User: What is the target?

Advisor: It is the sulfurtransferase TusD from endosymbionts of insects such as ants, tsetse flies, mealybugs and aphids. The sequence used here may be one domain of it.

User: The binder is a nanobody, and both chains are numbered sequentially, with no antibody scheme.

The target sequence is: MILNYCMMVNSPAYGKQQTKTALQFAKTLLKCNHHINTIFFYQDGVTNANCLHTSASDEINIVLAWCQLAQKFKIKLNICVSASIRRGIINTEQTKLFNIKNTSSGNIQPDFNLVGLGSFAQELFICNRFIQF

The starting nanobody is: EVQLVESGGGLVQPGGSLRLSCAASGRTSYFYRFGWFRQAPGKGRELVASIRDDQYDIYYPDSVEGRFTISRDNAKRMVYLQMNSLRAEDTAVYYCAAVALVGSNYYSNYWGQGTQVTVSS

Predicted complex (target, then binder):
Amino acid sequence: MILNYCMMVNSPAYGKQQTKTALQFAKTLLKCNHHINTIFFYQDGVTNANCLHTSASDEINIVLAWCQLAQKFKIKLNICVSASIRRGIINTEQTKLFNIKNTSSGNIQPDFNLVGLGSFAQELFICNRFIQF
Amino acid sequence: EVQLVESGGGLVQPGGSLRLSCAASGRTSYFYRFGWFRQAPGKGRELVASIRDDQYDIYYPDSVEGRFTISRDNAKRMVYLQMNSLRAEDTAVYYCAAVALVGSNYYSNYWGQGTQVTVSS
């Protein structure tokens, strides 16, 4: 039986183990021929969309890892707009709209989409299973 | 398993009010989120209200903002939708939905059978 999953990642890109666990879970799930419709990044999880993270040469680049997975398996990477703004994760349009100094292009990795909680709520009621990290 | 039973639907005149109720029963340790959806004939289901179990995260679409209010009573395992200033376009079957913990690891969704709301002069 093939199941459609929605995942929520509340954990930041770095500093906590839960995000690495979420990435491993997603990879295993896809290996088992299940589908992930959306990975929703909420609270501190929105930092997974920050393209300014730089990893050491012997570390996994978590942001890039999410993007590679999403590109290969056509997974939506959605970040909560309110959580993103509060944590300084913004796109180019928002830098202009909020008159934010010292940046002209924002810091959201292009693979990630800003969404409101309504979009997340609808997807949550539609997917077969939902899991949080 | 979780079961959801809606009540309170009916016929109402434009500008009137109705209060829908949803009783949640069954074996779960935790409800994560409740929602009310509606479906008019020939249309898809539309989310009209959503509330997280702790009641801090509430959502309404623009079409009902200011007219509809979702609430819950944790002690009675009830979810309510207060609908005010009803319009003909609010006519639909209204469904209660819940996302609840299954086992120890993941959540699943559950739906009621729906209750008809008709706004007509």

Where does it sit?

Advisor: It lies against a helical stretch of the target, from L117 to I126, and follows the loop at C127 and N128 into the strand from R129 to Q132. The nanobody's CDRs and some framework residues face the helix, while CDR3 also runs along the strand. Every structure and every verdict on binding here is computed, and none is measured.

User: What happens with R33Y+F34M in the nanobody's CDR1?

Advisor: The mutant comes out ahead in the prediction and becomes the current lead. R33 touches only the target's F125, whereas Y33 reaches F120, L124 and F125, and the binder's L47 and S50 also settle against F125. Position 34 just grazes F125 with either side chain. An aromatic ring plausibly suits this hydrophobic patch better than a charged arginine, although neither mutation is tested alone.

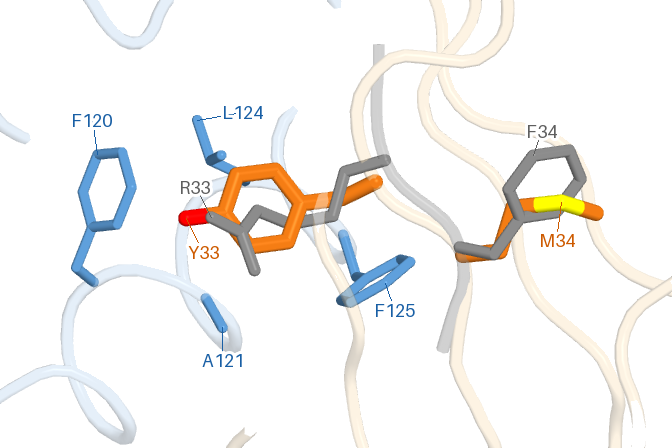
R33Y+F34M is shown near target F120, L124 and F125, with old side chains gray, new ones orange and target residues blue. These views use one predicted model apiece and draw its polar contacts as dashes; the description keeps to bonds found in a majority of the models.

User: What about V99T+Y107L in CDR3?

Advisor: It falls far behind the current lead in the prediction, with no reliable placement on the target. In the lead, V99 rests on the target's L124 and F125, while Y107 lies against F130, pairs with its backbone and hydrogen bonds to Q132. Threonine brings a hydroxyl to a nonpolar spot and leucine removes a ring, so either could be responsible.

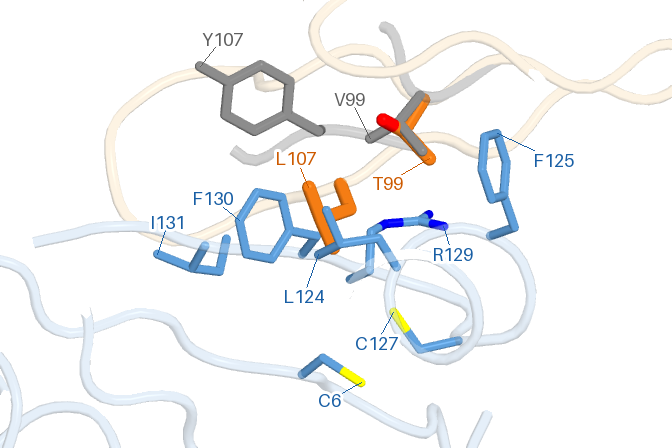
V99T+Y107L is laid onto the earlier design's pose, near target L124, F125 and F130.

User: How does N109T, also in CDR3, fare?

Advisor: The prediction puts it ahead, so it is the new lead. N109 touches the target's F125 and hydrogen bonds to the backbone of F125 and C127. T109 keeps all of that and adds a bond to the backbone of L124. Its short, hydroxyl-bearing side chain seems well matched to the exposed backbone at the end of the helix.

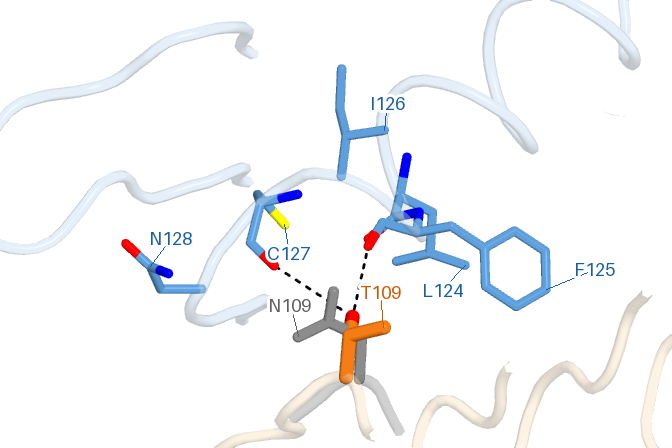
N109T is shown beside target L124, F125 and C127.

User: And S108A+T109G?

Advisor: This pair comes out behind in the prediction. S108 only brushes the target's N128 and R129 in the lead, while A108 touches C127 and pairs with the backbone of N128. G109 makes backbone bonds with F125 and C127, but lacks threonine's bond to L124 and its packing against F125. The pairing with target F130 also shifts from the binder's Y107 to Y106. Losing the threonine side chain may let the loop slip, though both mutations could contribute.

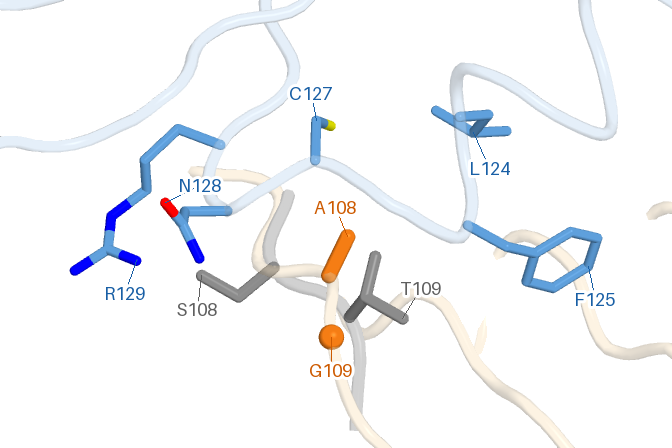
S108A+T109G is shown with target L124, F125, C127 and N128.

User: What does G103S in CDR3 do?

Advisor: It comes out level in the prediction, and the current lead stays. Neither glycine nor serine has a lasting contact with the target here. Nearby, the binder's N105 and Y107 gain hydrogen bonds to the target's Q132, but these bring no clear advantage.

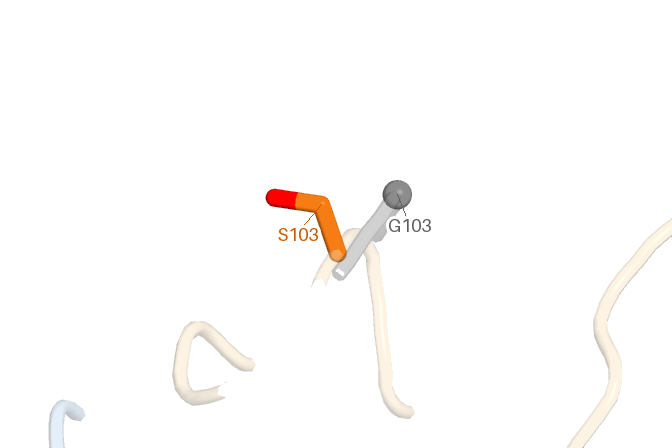
G103S is shown with no target residue close enough to be drawn.

User: How about G35D+S108L, in CDR1 and CDR3?

Advisor: The prediction leaves it far behind and cannot settle on a bound arrangement. In the lead, G35 sits at the edge of the target's F125, and S108 lightly touches N128 and R129. Aspartate would put a charge beside a hydrophobic ring, and leucine might crowd the target's loop, but these possibilities cannot be separated.

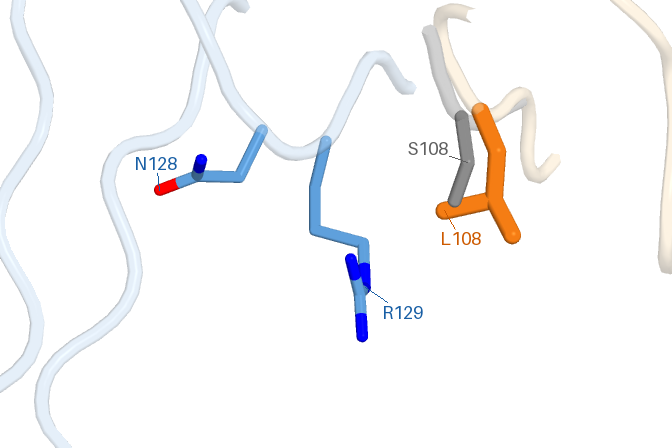
The S108L mutation is shown next to target N128 and R129.

User: What about Y107D alone?

Advisor: It lands far behind in the prediction, without a dependable pose. Y107 lies against the target's F130 and pairs with its backbone. Aspartate could in principle make the same backbone bond, so the likely problem is having a short, charged side chain where a large ring covers F130.

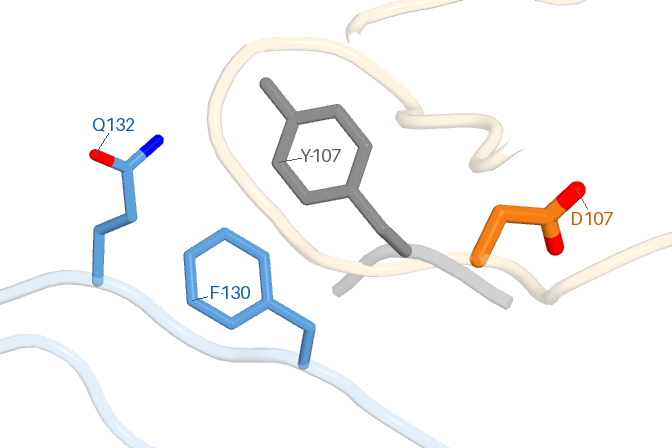
Y107D is overlaid on the earlier design's pose, beside target F130 and Q132.

User: And G35A?

Advisor: The mutant finishes behind the current lead in the prediction. A35 presses on the target's F125, which glycine hardly reaches. However, the binder's L47 and S50 lose their contacts with F125, and T109 loses its bond to that residue's backbone. Glycine apparently leaves room for the ring, and even a methyl group disturbs the fit.

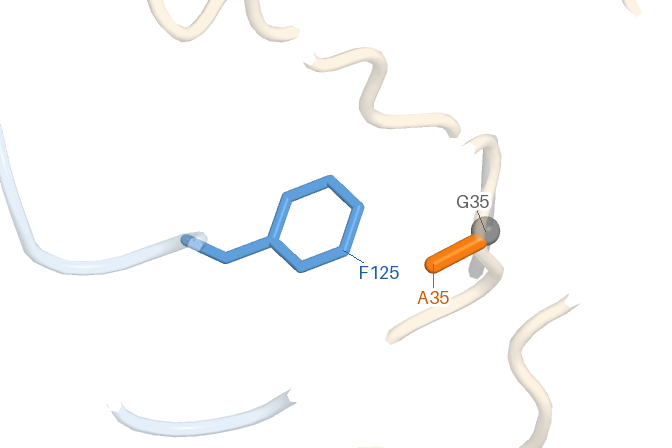
G35A is shown next to target F125.

User: What comes of R52V+T109F, in CDR2 and CDR3?

Advisor: It trails far behind in the prediction, and no convincing complex emerges. R52 has no regular contact with the target, whereas T109 bonds to the backbone of L124, F125 and C127. A bulky phenylalanine without a hydroxyl is the more obvious suspect, but an indirect effect of R52V remains possible.

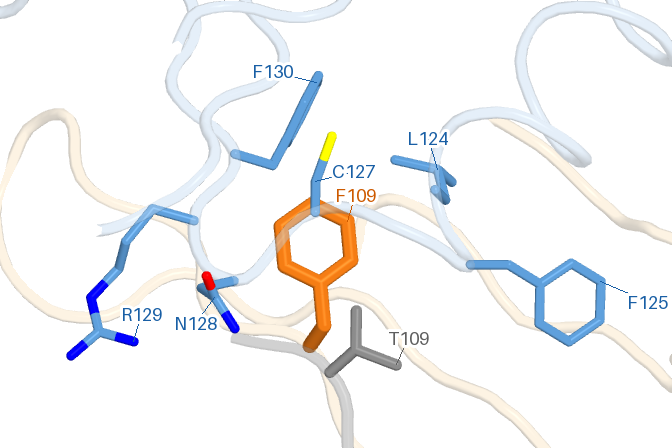
The T109F mutation is shown among target L124, F125, C127 and N128.

User: How does Y107M+T109V do?

Advisor: Here the mutant comes out behind in the prediction. M107 keeps the backbone pairing with the target's F130 but loses tyrosine's packing against it. V109 still touches F125, yet the bonds to the backbone of L124, F125 and C127 disappear, and the binder's S50 loses F125 too. Valine is close to threonine in shape, which suggests that the hydroxyl matters, although the lost ring may share the cost.

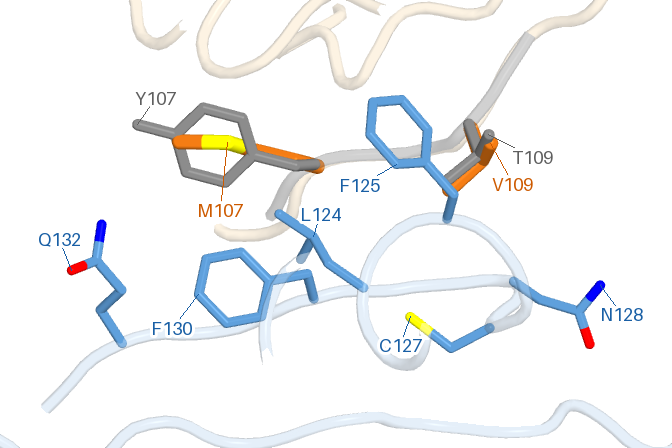
Y107M+T109V is shown with target L124, F125, C127 and F130.

User: What about S50Y+Y106F, in CDR2 and CDR3?

Advisor: The prediction places it behind the current lead. Y50 adds the target's A121 to the F125 contact that serine makes, but the binder's L47 loses F125. F106 still lies against R129 and I131 and reaches Y5, while giving up tyrosine's hydrogen bond to R129. Either crowding near F125 or the missing bond could explain the result.

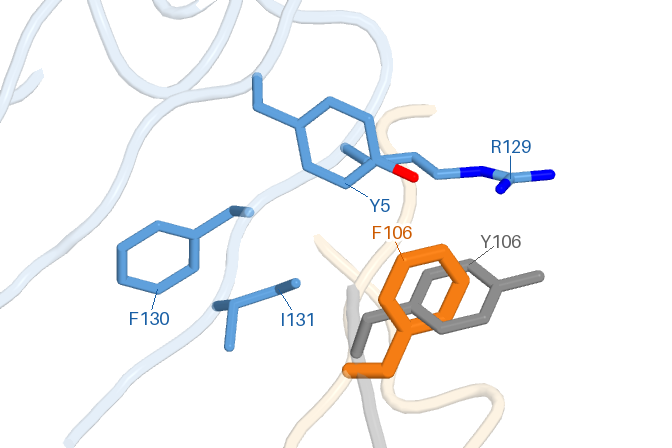
The Y106F mutation is shown near target Y5, R129 and I131.

User: And D57T+S108A, again in CDR2 and CDR3?

Advisor: This mutant moves ahead in the prediction and takes over as the current lead. D57 scarcely reaches the target's L117, whereas T57 rests against it, and the binder's Y33 now touches L117 as well. A108 makes only a glancing contact with N128, but its neighbor T109 gains a backbone bond to that residue. An uncharged side chain plausibly suits the leucine better, though neither mutation can take sole credit.

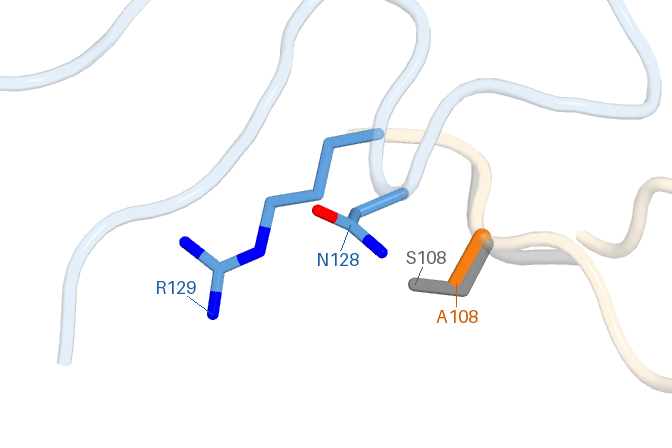
The S108A mutation is shown beside target N128 and R129.

User: What happens with Y32I+Y106D, in CDR1 and CDR3?

Advisor: It drops behind in the prediction. Y32 lies against the target's L124 and F130, while I32 makes no stable contact. D106 keeps touching I131 and trades tyrosine's hydrogen bond and packing with R129 for a salt bridge. Elsewhere, the binder's Y33 loses L117 and W111 loses F125. The new charge pair seems unable to make up for the lost hydrophobic contacts.

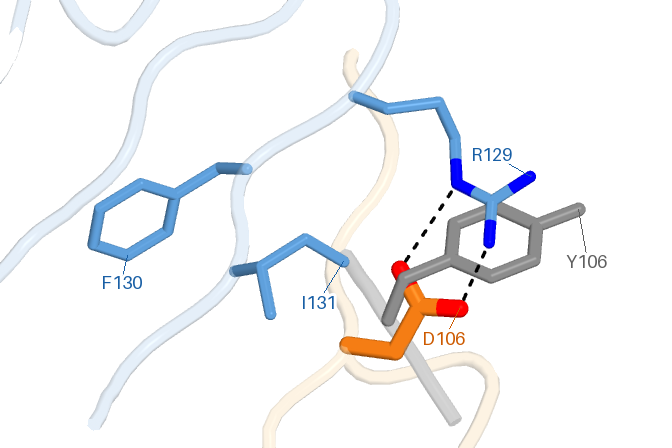
The Y106D mutation is shown with target R129 and I131.

User: What does Y106F do on its own?

Advisor: It roughly ties in the prediction, so the current lead keeps Y106. Phenylalanine gives up the hydrogen bond and packing with the target's R129, retains I131, and picks up Y5 and F25. The hydroxyl therefore looks dispensable. That points to S50Y as the likelier cause of the earlier setback, although the lead has changed since then.

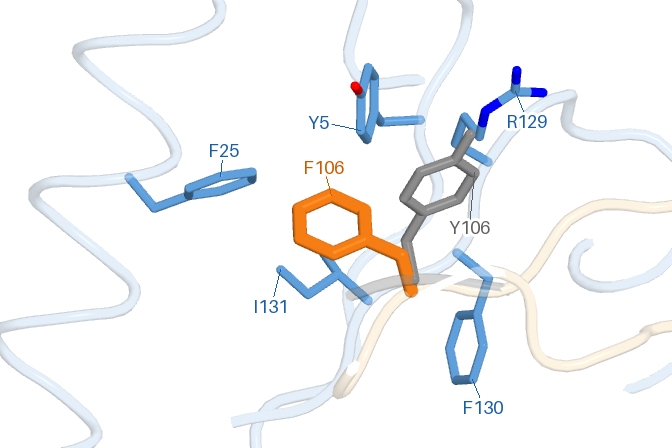
Y106F is shown among target Y5, F25, R129 and I131.

User: How about A97L+Y107A in CDR3?

Advisor: The prediction puts this one far behind and finds no trustworthy docking position. In the lead, A97 sits against the target's F125 and Y107 covers F130. Leucine may crowd the former, while alanine would leave the latter uncovered. This fits the other replacements of Y107, but A97L may contribute too.

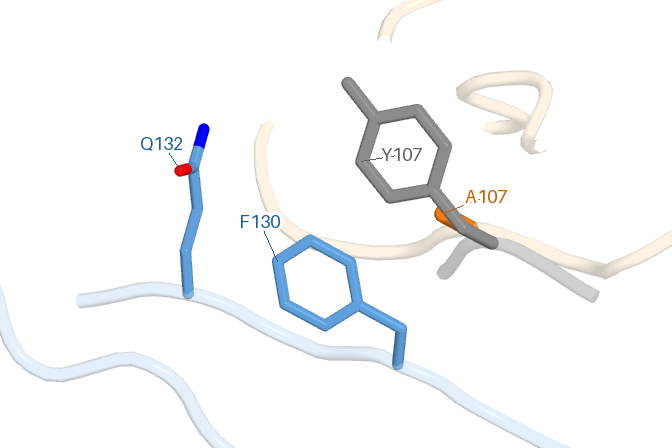
The Y107A mutation is shown near target F130 and Q132.

User: And G103S, now that the lead carries T57 and A108?

Advisor: It comes out ahead in the prediction and becomes the current lead. Position 103 still has no lasting target contact with either residue, so the contacts do not explain the gain. Since the same mutation makes no clear difference on the earlier lead, its benefit may depend on the surrounding sequence.

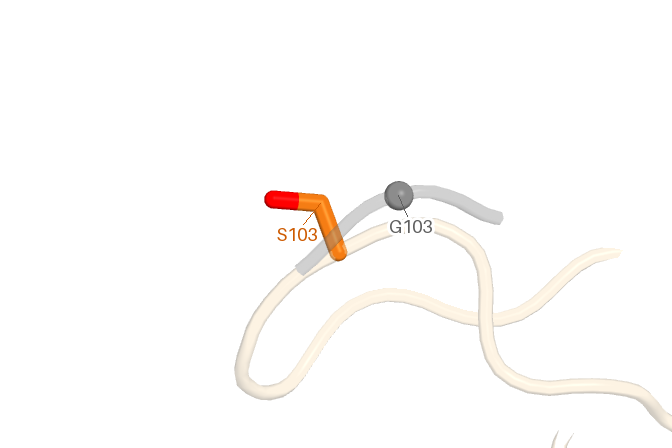
G103S is shown, with no target residue near enough to appear.

User: What about V99Q?

Advisor: It ends up far behind in the prediction. V99 touches the target's L124 and F125, but Q99 keeps only L124. The binder's Y33 also loses L117, S50 loses F125, and T109 loses its bond to the backbone of L124. A longer, polar side chain seems to unsettle this hydrophobic cluster, consistent with the earlier mutant containing V99T.

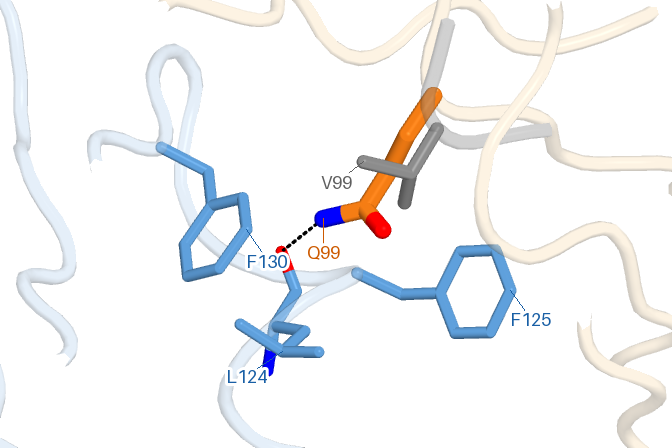
V99Q is shown beside target L124, F125 and F130.

User: Which design is best overall?

Advisor: It is the one carrying R33Y+F34M+D57T+G103S+S108A+N109T, which comes out far ahead of the starting nanobody in the prediction and has a confidently modelled interface.

Its sequence is: EVQLVESGGGLVQPGGSLRLSCAASGRTSYFYYMGWFRQAPGKGRELVASIRDDQYTIYYPDSVEGRFTISRDNAKRMVYLQMNSLRAEDTAVYYCAAVALVSSNYYATYWGQGTQVTVSS

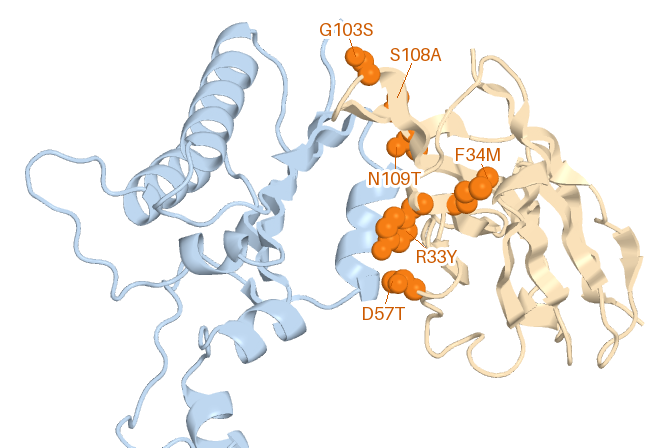
The whole final complex is shown with the target pale blue, the binder pale orange and the side chains that differ from the start as orange spheres.

User: What does this target want from a binder?

Advisor: The predictions favor a close, largely hydrophobic fit around the target's L124 and F125. Aromatic Y32 and Y33 cover this patch, and Y33 extends to L117 and F120. The binder's F37, L47, S50, A97 and V99 surround F125, with G35 apparently leaving room for it. Uncharged T57 joins Y59 against L117.

Along CDR3, they favor a small hydroxyl-bearing residue, T109, bonding to the backbone at the helix's end, and Y107 covering the target's F130 while pairing with its backbone. Position 106 accepts either tyrosine or phenylalanine against I131, and position 108 does well with a small side chain.

They argue against enlarging G35, making position 99 polar, or replacing Y107 with a small or charged residue. Less certainly, because those mutations come in pairs, they also disfavor bulk at 50, 97 and 108, losing the ring at 32, and removing the hydroxyl at 109.